Fitting a minibinder to an HD family phosphohydrolase

The site on this Paenibacillus HD family phosphohydrolase poses a problem of mixed chemistry. Its helices present leucine, isoleucine and valine close beside lysine and glutamate, so a binder has to cover oily surface while accommodating charges of both signs. Here a 94-residue helical minibinder is altered one change at a time, and each candidate is compared with the parent, the best design up to that point. Every structure and binding effect below is computed, and none has been measured.

Target sequence: MSVNGEQAVNGLTQLLVKDIVTYEHSIRVGKMAKLMAAYLNFDELQTQKLIAGCCLHDIGKVHIHDSILKKKSSLTQEEWKYMKCHAFFGVQMAIMEGITDQDVIDTIHYHHERWDGTGYPSGLKGNDIPVYARICSILDAFDCMISDRPYKKGMSIQHAREELLNQSYSQFDGHYVQVFLTIQDMILEHIQRDSVHSFAYHTRAIYHSGIV

Starting binder: MDENTDYKLQVFLELLSALGKLVRYLKKNFGLSKEDIQMGIDAVLEAGENEELFEIKAKKVIEEIKSKRPIPDVPKLFRKFWVMRRIILAIMKV

Co-folded model of the target and the binder:
Amino acid sequence: MSVNGEQAVNGLTQLLVKDIVTYEHSIRVGKMAKLMAAYLNFDELQTQKLIAGCCLHDIGKVHIHDSILKKKSSLTQEEWKYMKCHAFFGVQMAIMEGITDQDVIDTIHYHHERWDGTGYPSGLKGNDIPVYARICSILDAFDCMISDRPYKKGMSIQHAREELLNQSYSQFDGHYVQVFLTIQDMILEHIQRDSVHSFAYHTRAIYHSGIV
Amino acid sequence: MDENTDYKLQVFLELLSALGKLVRYLKKNFGLSKEDIQMGIDAVLEAGENEELFEIKAKKVIEEIKSKRPIPDVPKLFRKFWVMRRIILAIMKV
């Protein structure tokens, strides 16, 4: 794969050891990215870049101290400045792992930019935000909104949809919000159909057939 | 994108998800610490595709963990992690 696949797996493995919740979130965002790419008619290379960037978007959290990363109370202003650095740390980690694809790096770097230019780290606005980062931002936010936490239940699907719509052309590129909402039912059905049986079957077939 | 590439990407994502489930299972059912998991993962990464090296390194990790407490079935689970990683990497070479 042209997007440094082994290096991506090594980075994800570090995240898995560091924080399994963030790892699992990142893989779900990658799964949603695959479906987004299919609906957008991305070619093979574009699809691989979007999936890789989405899977890796939070790898910089490996370098956030657990006292801040797993803090149960509100972060101070200084702690927030440090937490925001995960985008920069993620770029540094991707480079150190040998990831060279600029579209993947840009996704990691800019996935917290906002359409209205009030995001971080650079305050990029509108179409100046790389496309894959604009898509990643939506998928990241959706998964975060619907996911349960130890002290807070996730939003309903309907409330998460309403929030994405309400933040269109403020937080998010509203064009890609509409794409996501169009295919959201397919995304949810696909995730629900991925069973242990289906996983075991495909793993066995791939391993024994020699396809890989 | 053709169906073969689509299928490989699907399996890639499903195997990455399964690695997470395996680690969660190890922590929950055997009480392995973050450091225990790190040692096991390091052994997997260092062995690469070399099965003999994996067996040597895995044995050392298990012996170190066992020096702290009894742990049944842990060797099988690290082997599953090792096999899944090899499949993921093989998919990515194509």
């Amino acid at each position: 794969m042209s997007v440094n696949g082994e290096q991506a797996v090594n980075g994800l493995t570090q995240l898995l050891v560091k924080d399994i919740v963030t790892y699992e979130h990142s893989i779900r965002v990658g799964k949603m990215a695959k479906l987004m790419a299919a609906y957008l008619n991305f070619d093979e290379l574009q699809t691989q870049k979007l999936i890789a960037g989405c899977c890796l978007h939070d790898i910089g959290k490996v370098h956030i101290h657990d006292s801040i990363l797993k803090k149960k109370s509100s972060l101070t202003q200084e702690e927030w400045k440090y937490m925001k650095c995960h985008a920069f740390f993620g770029v540094q980690m991707a480079i150190m792992e040998g990831i060279t694809d600029q579209d993947v790096i840009d996704t990691i770097h800019y996935h917290h930019e906002r359409w209205d230019g009030t995001g971080y780290p650079s305050g990029l606005k509108g179409n100046d935000i790389p496309v894959y980062a604009r898509i990643c931002s939506i998928l990241d936010a959706f998964d975060c909104m619907i996911s349960d936490r130890p002290y807070k239940k996730g939003m309903s699907i309907q409330h998460a949809r309403e929030e994405l719509l309400n933040q269109s052309y403020s937080q998010f590129d509203g064009h890609y919000v509409q794409v996501f909402l169009t295919i959201q039912d397919m995304i949810l059905e696909h995730i629900q159909r991925d069973s242990v049986h289906s996983f075991a079957y495909h793993t066995r077939a791939i391993y024994h057939s020699g396809i890989v | 994108m053709d169906e073969n590439t689509d299928y490989k990407l699907q399996v890639f994502l499903e195997l990455l998800s399964a690695l997470g489930k395996l680690v969660r299972y190890l922590k929950k059912n055997f009480g392995l610490s973050k450091e225990d998991i790190q040692m096991g993962i390091d052994a997997v990464l260092e062995a690469g595709e070399n099965e003999e090296l994996f067996e040597i390194k895995a044995k050392k990790v298990i012996e170190e963990i066992k020096s702290k407490r009894p742990i049944p079935d842990v060797p099988k689970l690290f082997r599953k992690f090792w096999v899944m990683r090899r499949i993921i990497l093989a998919i990515m070479k194509v």

What does Glu14→Gln do in the binder's first helix?

Result: The prediction is essentially unchanged, and the parent stays. Glu14 lies near the target's Asp194, an acid beside an acid. Glutamine removes that pairing and rests against the target's His202, forming a hydrogen bond with it. The chemistry looks tidier but brings no clear gain.

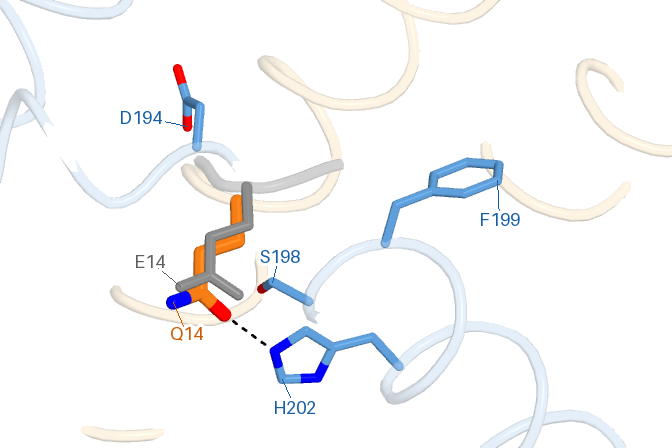
Glu14→Gln near the target's Asp194, Phe199 and His202, with the old side chain in gray, the new one in orange and target residues in blue. The close-ups each come from a single predicted structure, whose polar contacts are dashed; the text follows the consensus of the predictions, so the two can differ.

How does Leu16→Arg fare, in the middle of the same helix?

Result: It is predicted to be severely damaging and is dropped. The binder's Leu16 nestles against the target's Leu12 and Ile27, with a backbone hydrogen bond to Tyr23. With arginine, the model finds no convincing way to seat the binder. The likely cause is the cost of pushing a long, charged side chain into an oily patch.

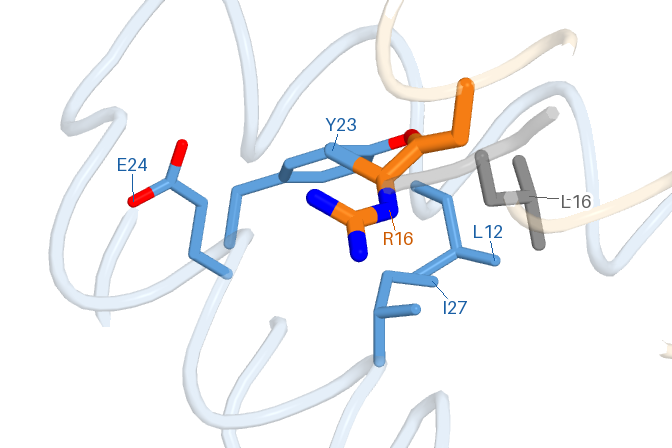
Leu16→Arg with the target's Leu12, Tyr23, Glu24 and Ile27.

And Thr5→Arg, near the start of that helix?

Result: This candidate comes out behind in the prediction and is set aside. Threonine leans on the target's Glu44, and arginine keeps that contact while adding a salt bridge. However, the binder's Met1 leaves the target's Glu44 and Thr47, and its Ile41 leaves the target's Thr13. An exposed salt bridge competes with water, and this one may not repay the lost packing.

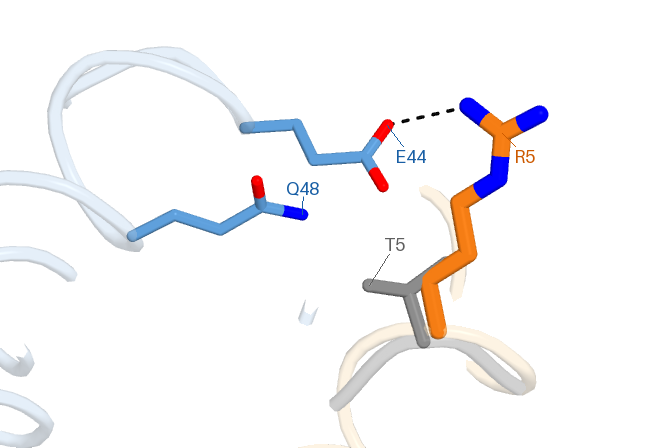
Thr5→Arg beside the target's Glu44 and Gln48.

What happens with Val94→Ala, at the binder's C-terminus?

Result: The model finds it tolerated, with no advantage, so valine stays. Val94 only grazes the target's Ile211, and alanine makes no lasting contact. There seems to be little here to lose.

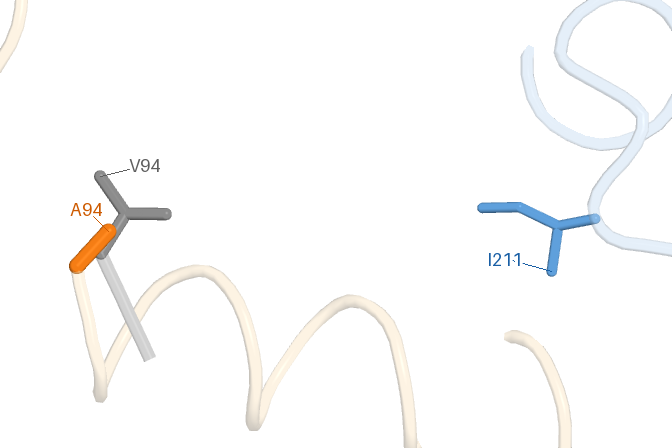
Val94→Ala near the target's Ile211.

What about Ala90→Gln, in the fourth helix?

Result: The candidate is more likely to bind, by the model, and becomes the parent. Alanine brushes the target's Val212, and glutamine brushes Ile211 just as lightly. Elsewhere, the binder's Ser17 gains a hydrogen bond to the target's Lys31, and its Phe81 reaches the target's Thr13. The benefit may be indirect, since glutamine's own contact does not explain it.

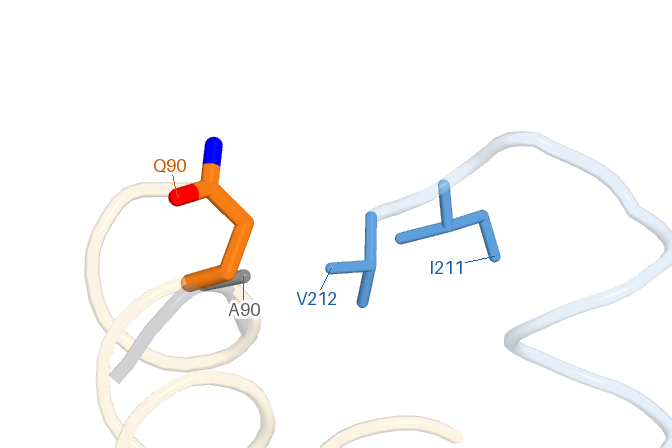
Ala90→Gln with the target's Ile211 and Val212.

Back in the first helix, what is the effect of Leu13→Ser?

Result: It is expected to hurt, and leucine is retained. The binder's Leu13 fits among the target's Gly30, Lys31, Lys34 and Ile51, whereas serine reaches only Lys31. Lysine has a long hydrocarbon stem beneath its charge, so this pocket is oilier than its residue names suggest. A small polar side chain probably leaves it underfilled.

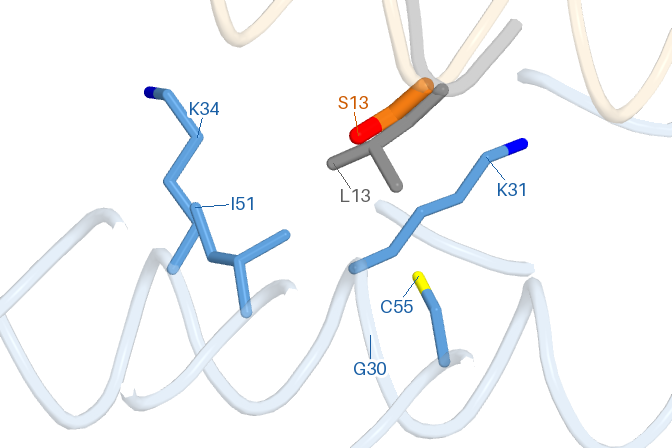
Leu13→Ser among the target's Gly30, Lys31, Lys34 and Ile51.

How does the model judge Leu19→Val, further along that helix?

Result: Binding becomes less likely, by the model, and the change is discarded. Both side chains merely skim the target's Leu16 and Tyr23, but with valine the binder's Phe81 loses its hold on the target's Thr13 and Leu16. Leucine may help position neighboring binder residues, a role for which the shorter, branched valine could be the wrong shape.

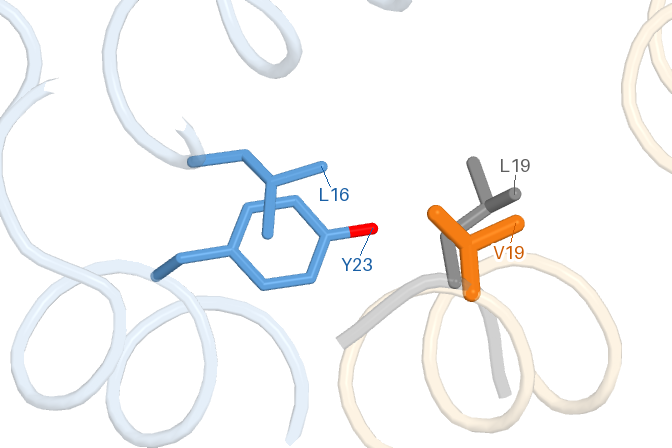
Leu19→Val next to the target's Leu16 and Tyr23.

Does Ile87→Val make a difference in the fourth helix?

Result: The candidate is level with the parent in the prediction and is not kept. Isoleucine sits against the target's Val212, while valine makes only glancing contact with Ile211. The binder's Ser17 loses its hydrogen bond to the target's Lys31, and its Met92 gains a backbone bond to the target's Met1. These differences may cancel, or simply matter little.

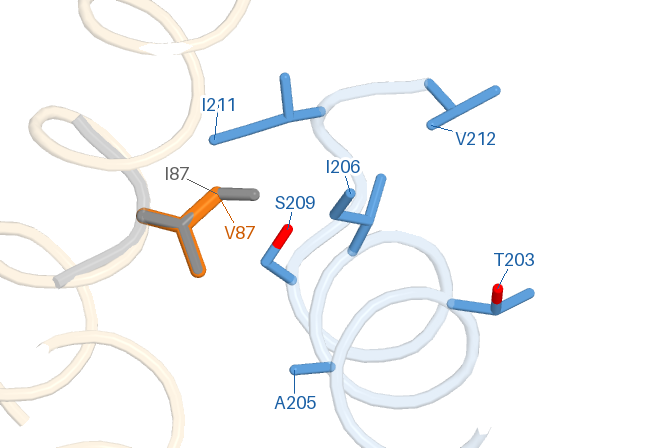
Ile87→Val near the target's Ile206, Ile211 and Val212.

What does Leu13→Glu do in the first helix?

Result: It falls far behind in the prediction and is dropped. Glutamate forms a salt bridge with the target's Lys34 and a hydrogen bond with His190, but of leucine's packing it keeps only the contact with Lys31. The binder's Met1 also leaves the target's Glu44 and Thr47, and its Leu9 leaves Gln48. Together with the serine result, this suggests that the pocket needs nonpolar bulk, even with lysines lining it.

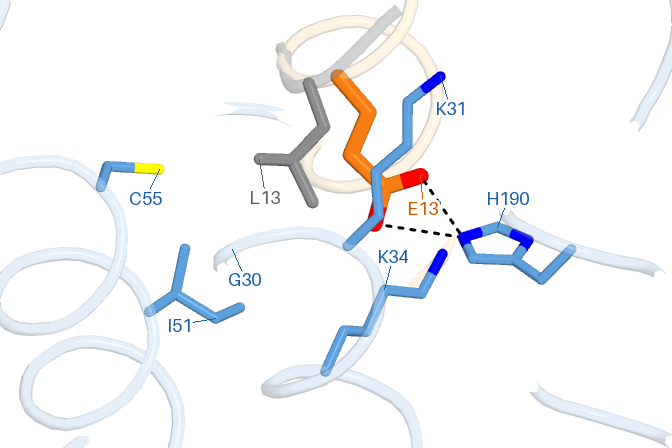
Leu13→Glu with the target's Gly30, Lys31, Lys34, Ile51 and His190.

How does Leu15→Gly fare, two residues along?

Result: This change is predicted to be advantageous and is carried forward. Leucine lies against the target's Phe199, which glycine hardly reaches. The binder's Val11 and Ile87 now meet Phe199 instead, and its Ala18 meets the target's Val196, although its Leu16 loses the target's Leu12. Glycine usually destabilizes a helix, but removing the side chain may let this part of the target settle against other binder residues.

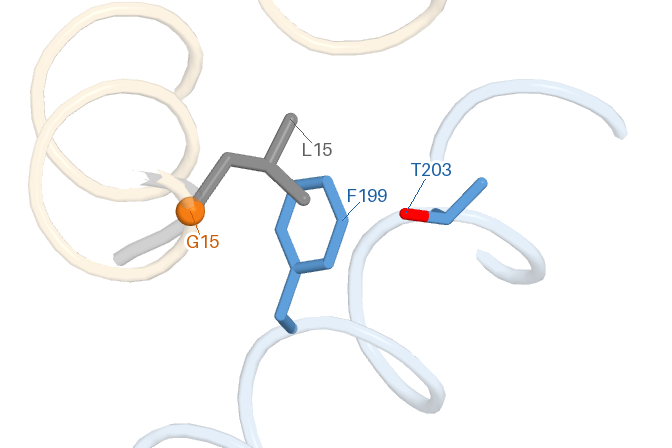
Leu15→Gly beside the target's Phe199 and Thr203.

What follows from Asp2→Lys, in the binder's opening loop?

Result: The predicted effect is neutral, so aspartate remains. Asp2 sits near the like charge of the target's Glu44. Lysine could in principle pair with that acid, yet it finds no steady partner. A loop this close to the chain's end may be too mobile for its charge to count.

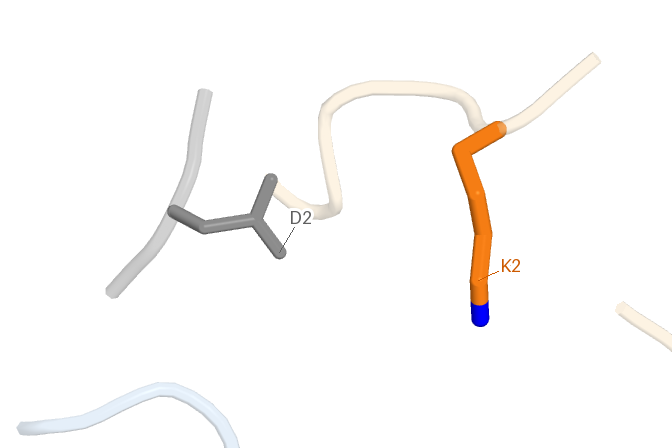
Asp2→Lys, with the old binder laid onto the new pose and no target residue near enough to be drawn.

And Arg24→Lys, late in the first helix?

Result: It is predicted to be tolerated, without displacing the parent. Like the binder's arginine, lysine lies along the target's Ile20 and forms a salt bridge with the target's Glu24. Either residue offers a hydrocarbon stem and a positive tip, which probably explains the tie.

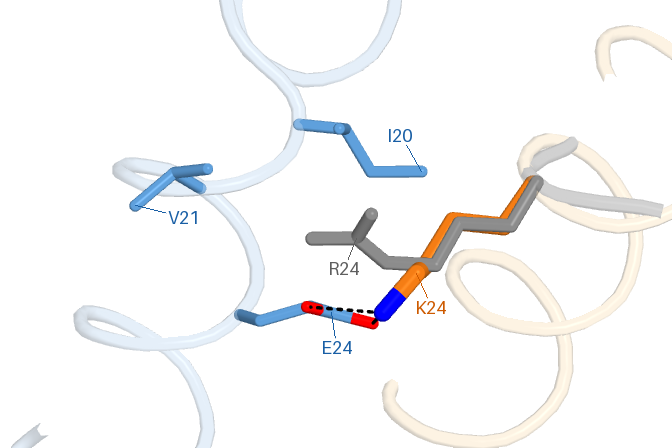
Arg24→Lys with the target's Ile20, Val21 and Glu24.

What does Met92→Lys bring at the end of the fourth helix?

Result: The candidate comes out ahead in the prediction and is the new parent. Methionine contacts the target's Met1 and Gly5, with a backbone hydrogen bond to Met1. Lysine instead lies across the target's Glu6 and Val9, holding Glu6 through both a salt bridge and a backbone hydrogen bond.

The pose shifts too. The binder's Leu16 now presses on the target's Leu12 and Tyr23, and its Leu19 on the target's Leu16, while its Tyr7 leaves the target's His202 and its Leu9 leaves the target's Lys34. The gain plausibly reflects both the new charge pair and closer packing at the center.

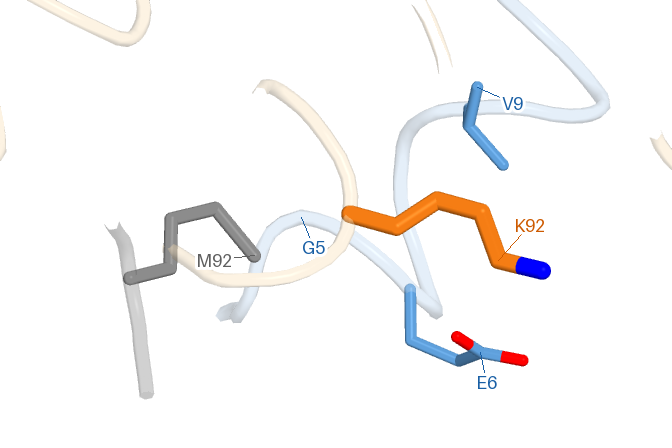
Met92→Lys near the target's Gly5, Glu6 and Val9, with the old binder laid onto the new pose.

How does Met1→Ala affect things at the binder's N-terminus?

Result: The prediction hardly moves, and methionine stays. It covers the target's Glu44 and Thr47, whereas alanine just grazes Glu44. That packing appears dispensable in this parent, which cautions against blaming its loss alone for the Thr5→Arg and Leu13→Glu results.

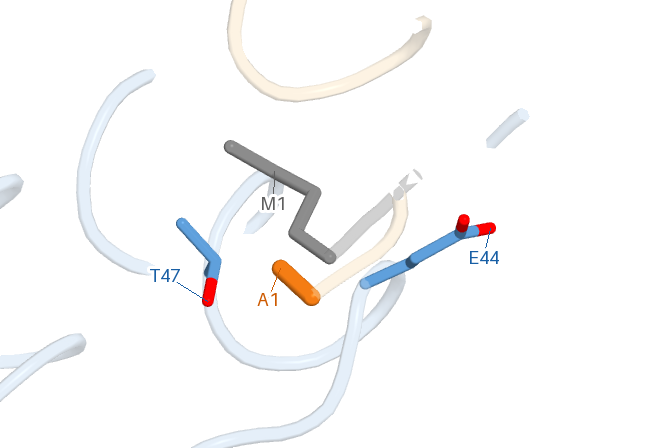
Met1→Ala beside the target's Glu44 and Thr47.

What about Gly20→Leu, within the first helix?

Result: It is expected neither to help nor to hurt, and is not adopted. Glycine has little contact with the target, while leucine reaches the target's Ile20, Tyr23 and Glu24. Meanwhile the binder's Val23 loses the target's Ile20, and its Leu13 loses Ile51. The extra bulk seems to redistribute packing without improving it.

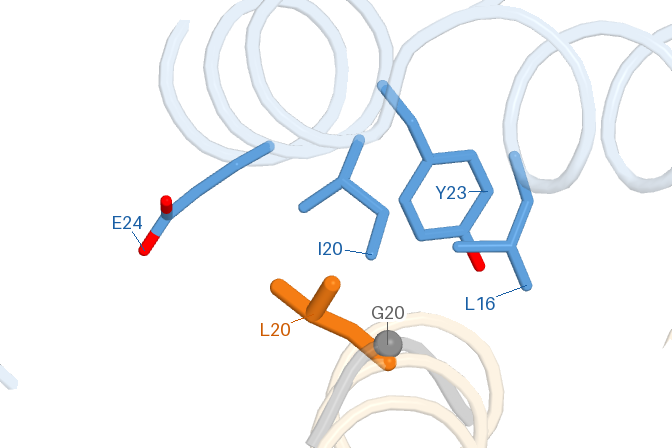
Gly20→Leu among the target's Leu16, Ile20, Tyr23 and Glu24.

In the binder's second helix, what does Lys34→Val do?

Result: By the model, binding is about as likely as before, and the parent stands. The binder's lysine forms a salt bridge with the target's Asp66 and a hydrogen bond to the backbone of Lys18, but also sits near the positive Lys70. Valine gives all this up for a light touch on the target's Val17. Attraction and repulsion may have been roughly balanced.

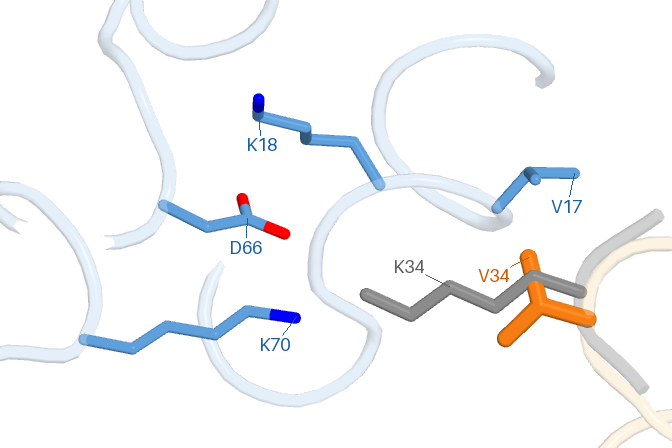
Lys34→Val with the target's Val17, Lys18, Asp66 and Lys70.

How does Leu19→Trp fare in the first helix?

Result: The model expects it to hurt badly, and it is discarded. Leucine contacts the target's Leu16, and tryptophan extends to Val9 and Thr13 as well. But the pose shifts: the binder's Leu16 loses the target's Tyr23, and its Lys92 loses both bonds to the target's Glu6. The large ring probably wedges the partners out of register. With valine also behind, this position appears sensitive to size and shape.

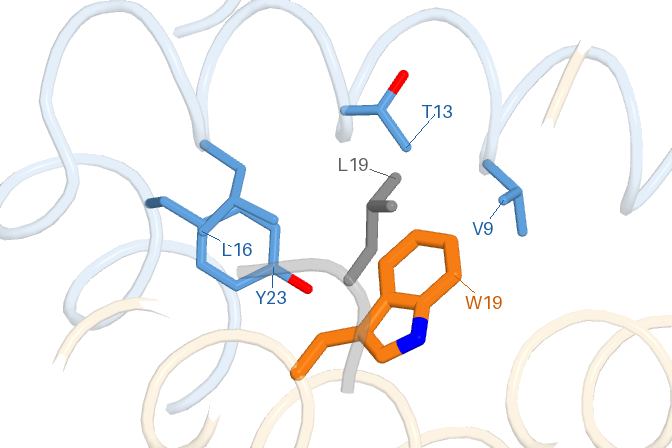
Leu19→Trp against the target's Val9, Thr13, Leu16 and Tyr23.

The best design overall carries Leu15→Gly/Ala90→Gln/Met92→Lys. It comes out far ahead of the starting binder in the prediction, and its interface is modelled with confidence.

Final binder: MDENTDYKLQVFLEGLSALGKLVRYLKKNFGLSKEDIQMGIDAVLEAGENEELFEIKAKKVIEEIKSKRPIPDVPKLFRKFWVMRRIILQIKKV

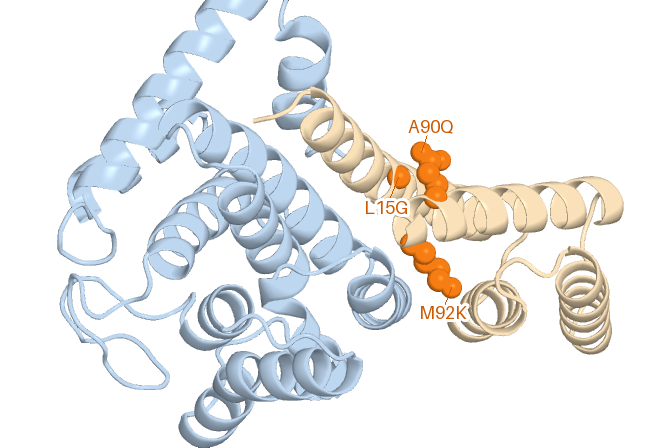
The final complex, with the target in pale blue, the binder in pale orange and the side chains that differ from the start as orange spheres.

For this target, the predictions favor a nonpolar core on the binder's first helix. Leu13 fills the pocket formed by the target's Gly30, Lys31, Lys34 and Ile51, and Leu16 covers the target's Leu12, Tyr23 and Ile27. At binder position 19, leucine is preferred over both valine and tryptophan. Around that core, the model favors lysine at 92, facing the target's Glu6, and accepts arginine or lysine at 24, facing the target's Glu24. It also favors glycine over leucine at 15 and glutamine over alanine at 90, apparently for indirect reasons. Binder positions 1, 2, 14, 20, 34, 87 and 94 tolerate the changes tried.

The predictions argue against serine or glutamate at 13, arginine at 5 or 16, and a large ring at 19. Here a new salt bridge is expected to help only when the surrounding packing holds.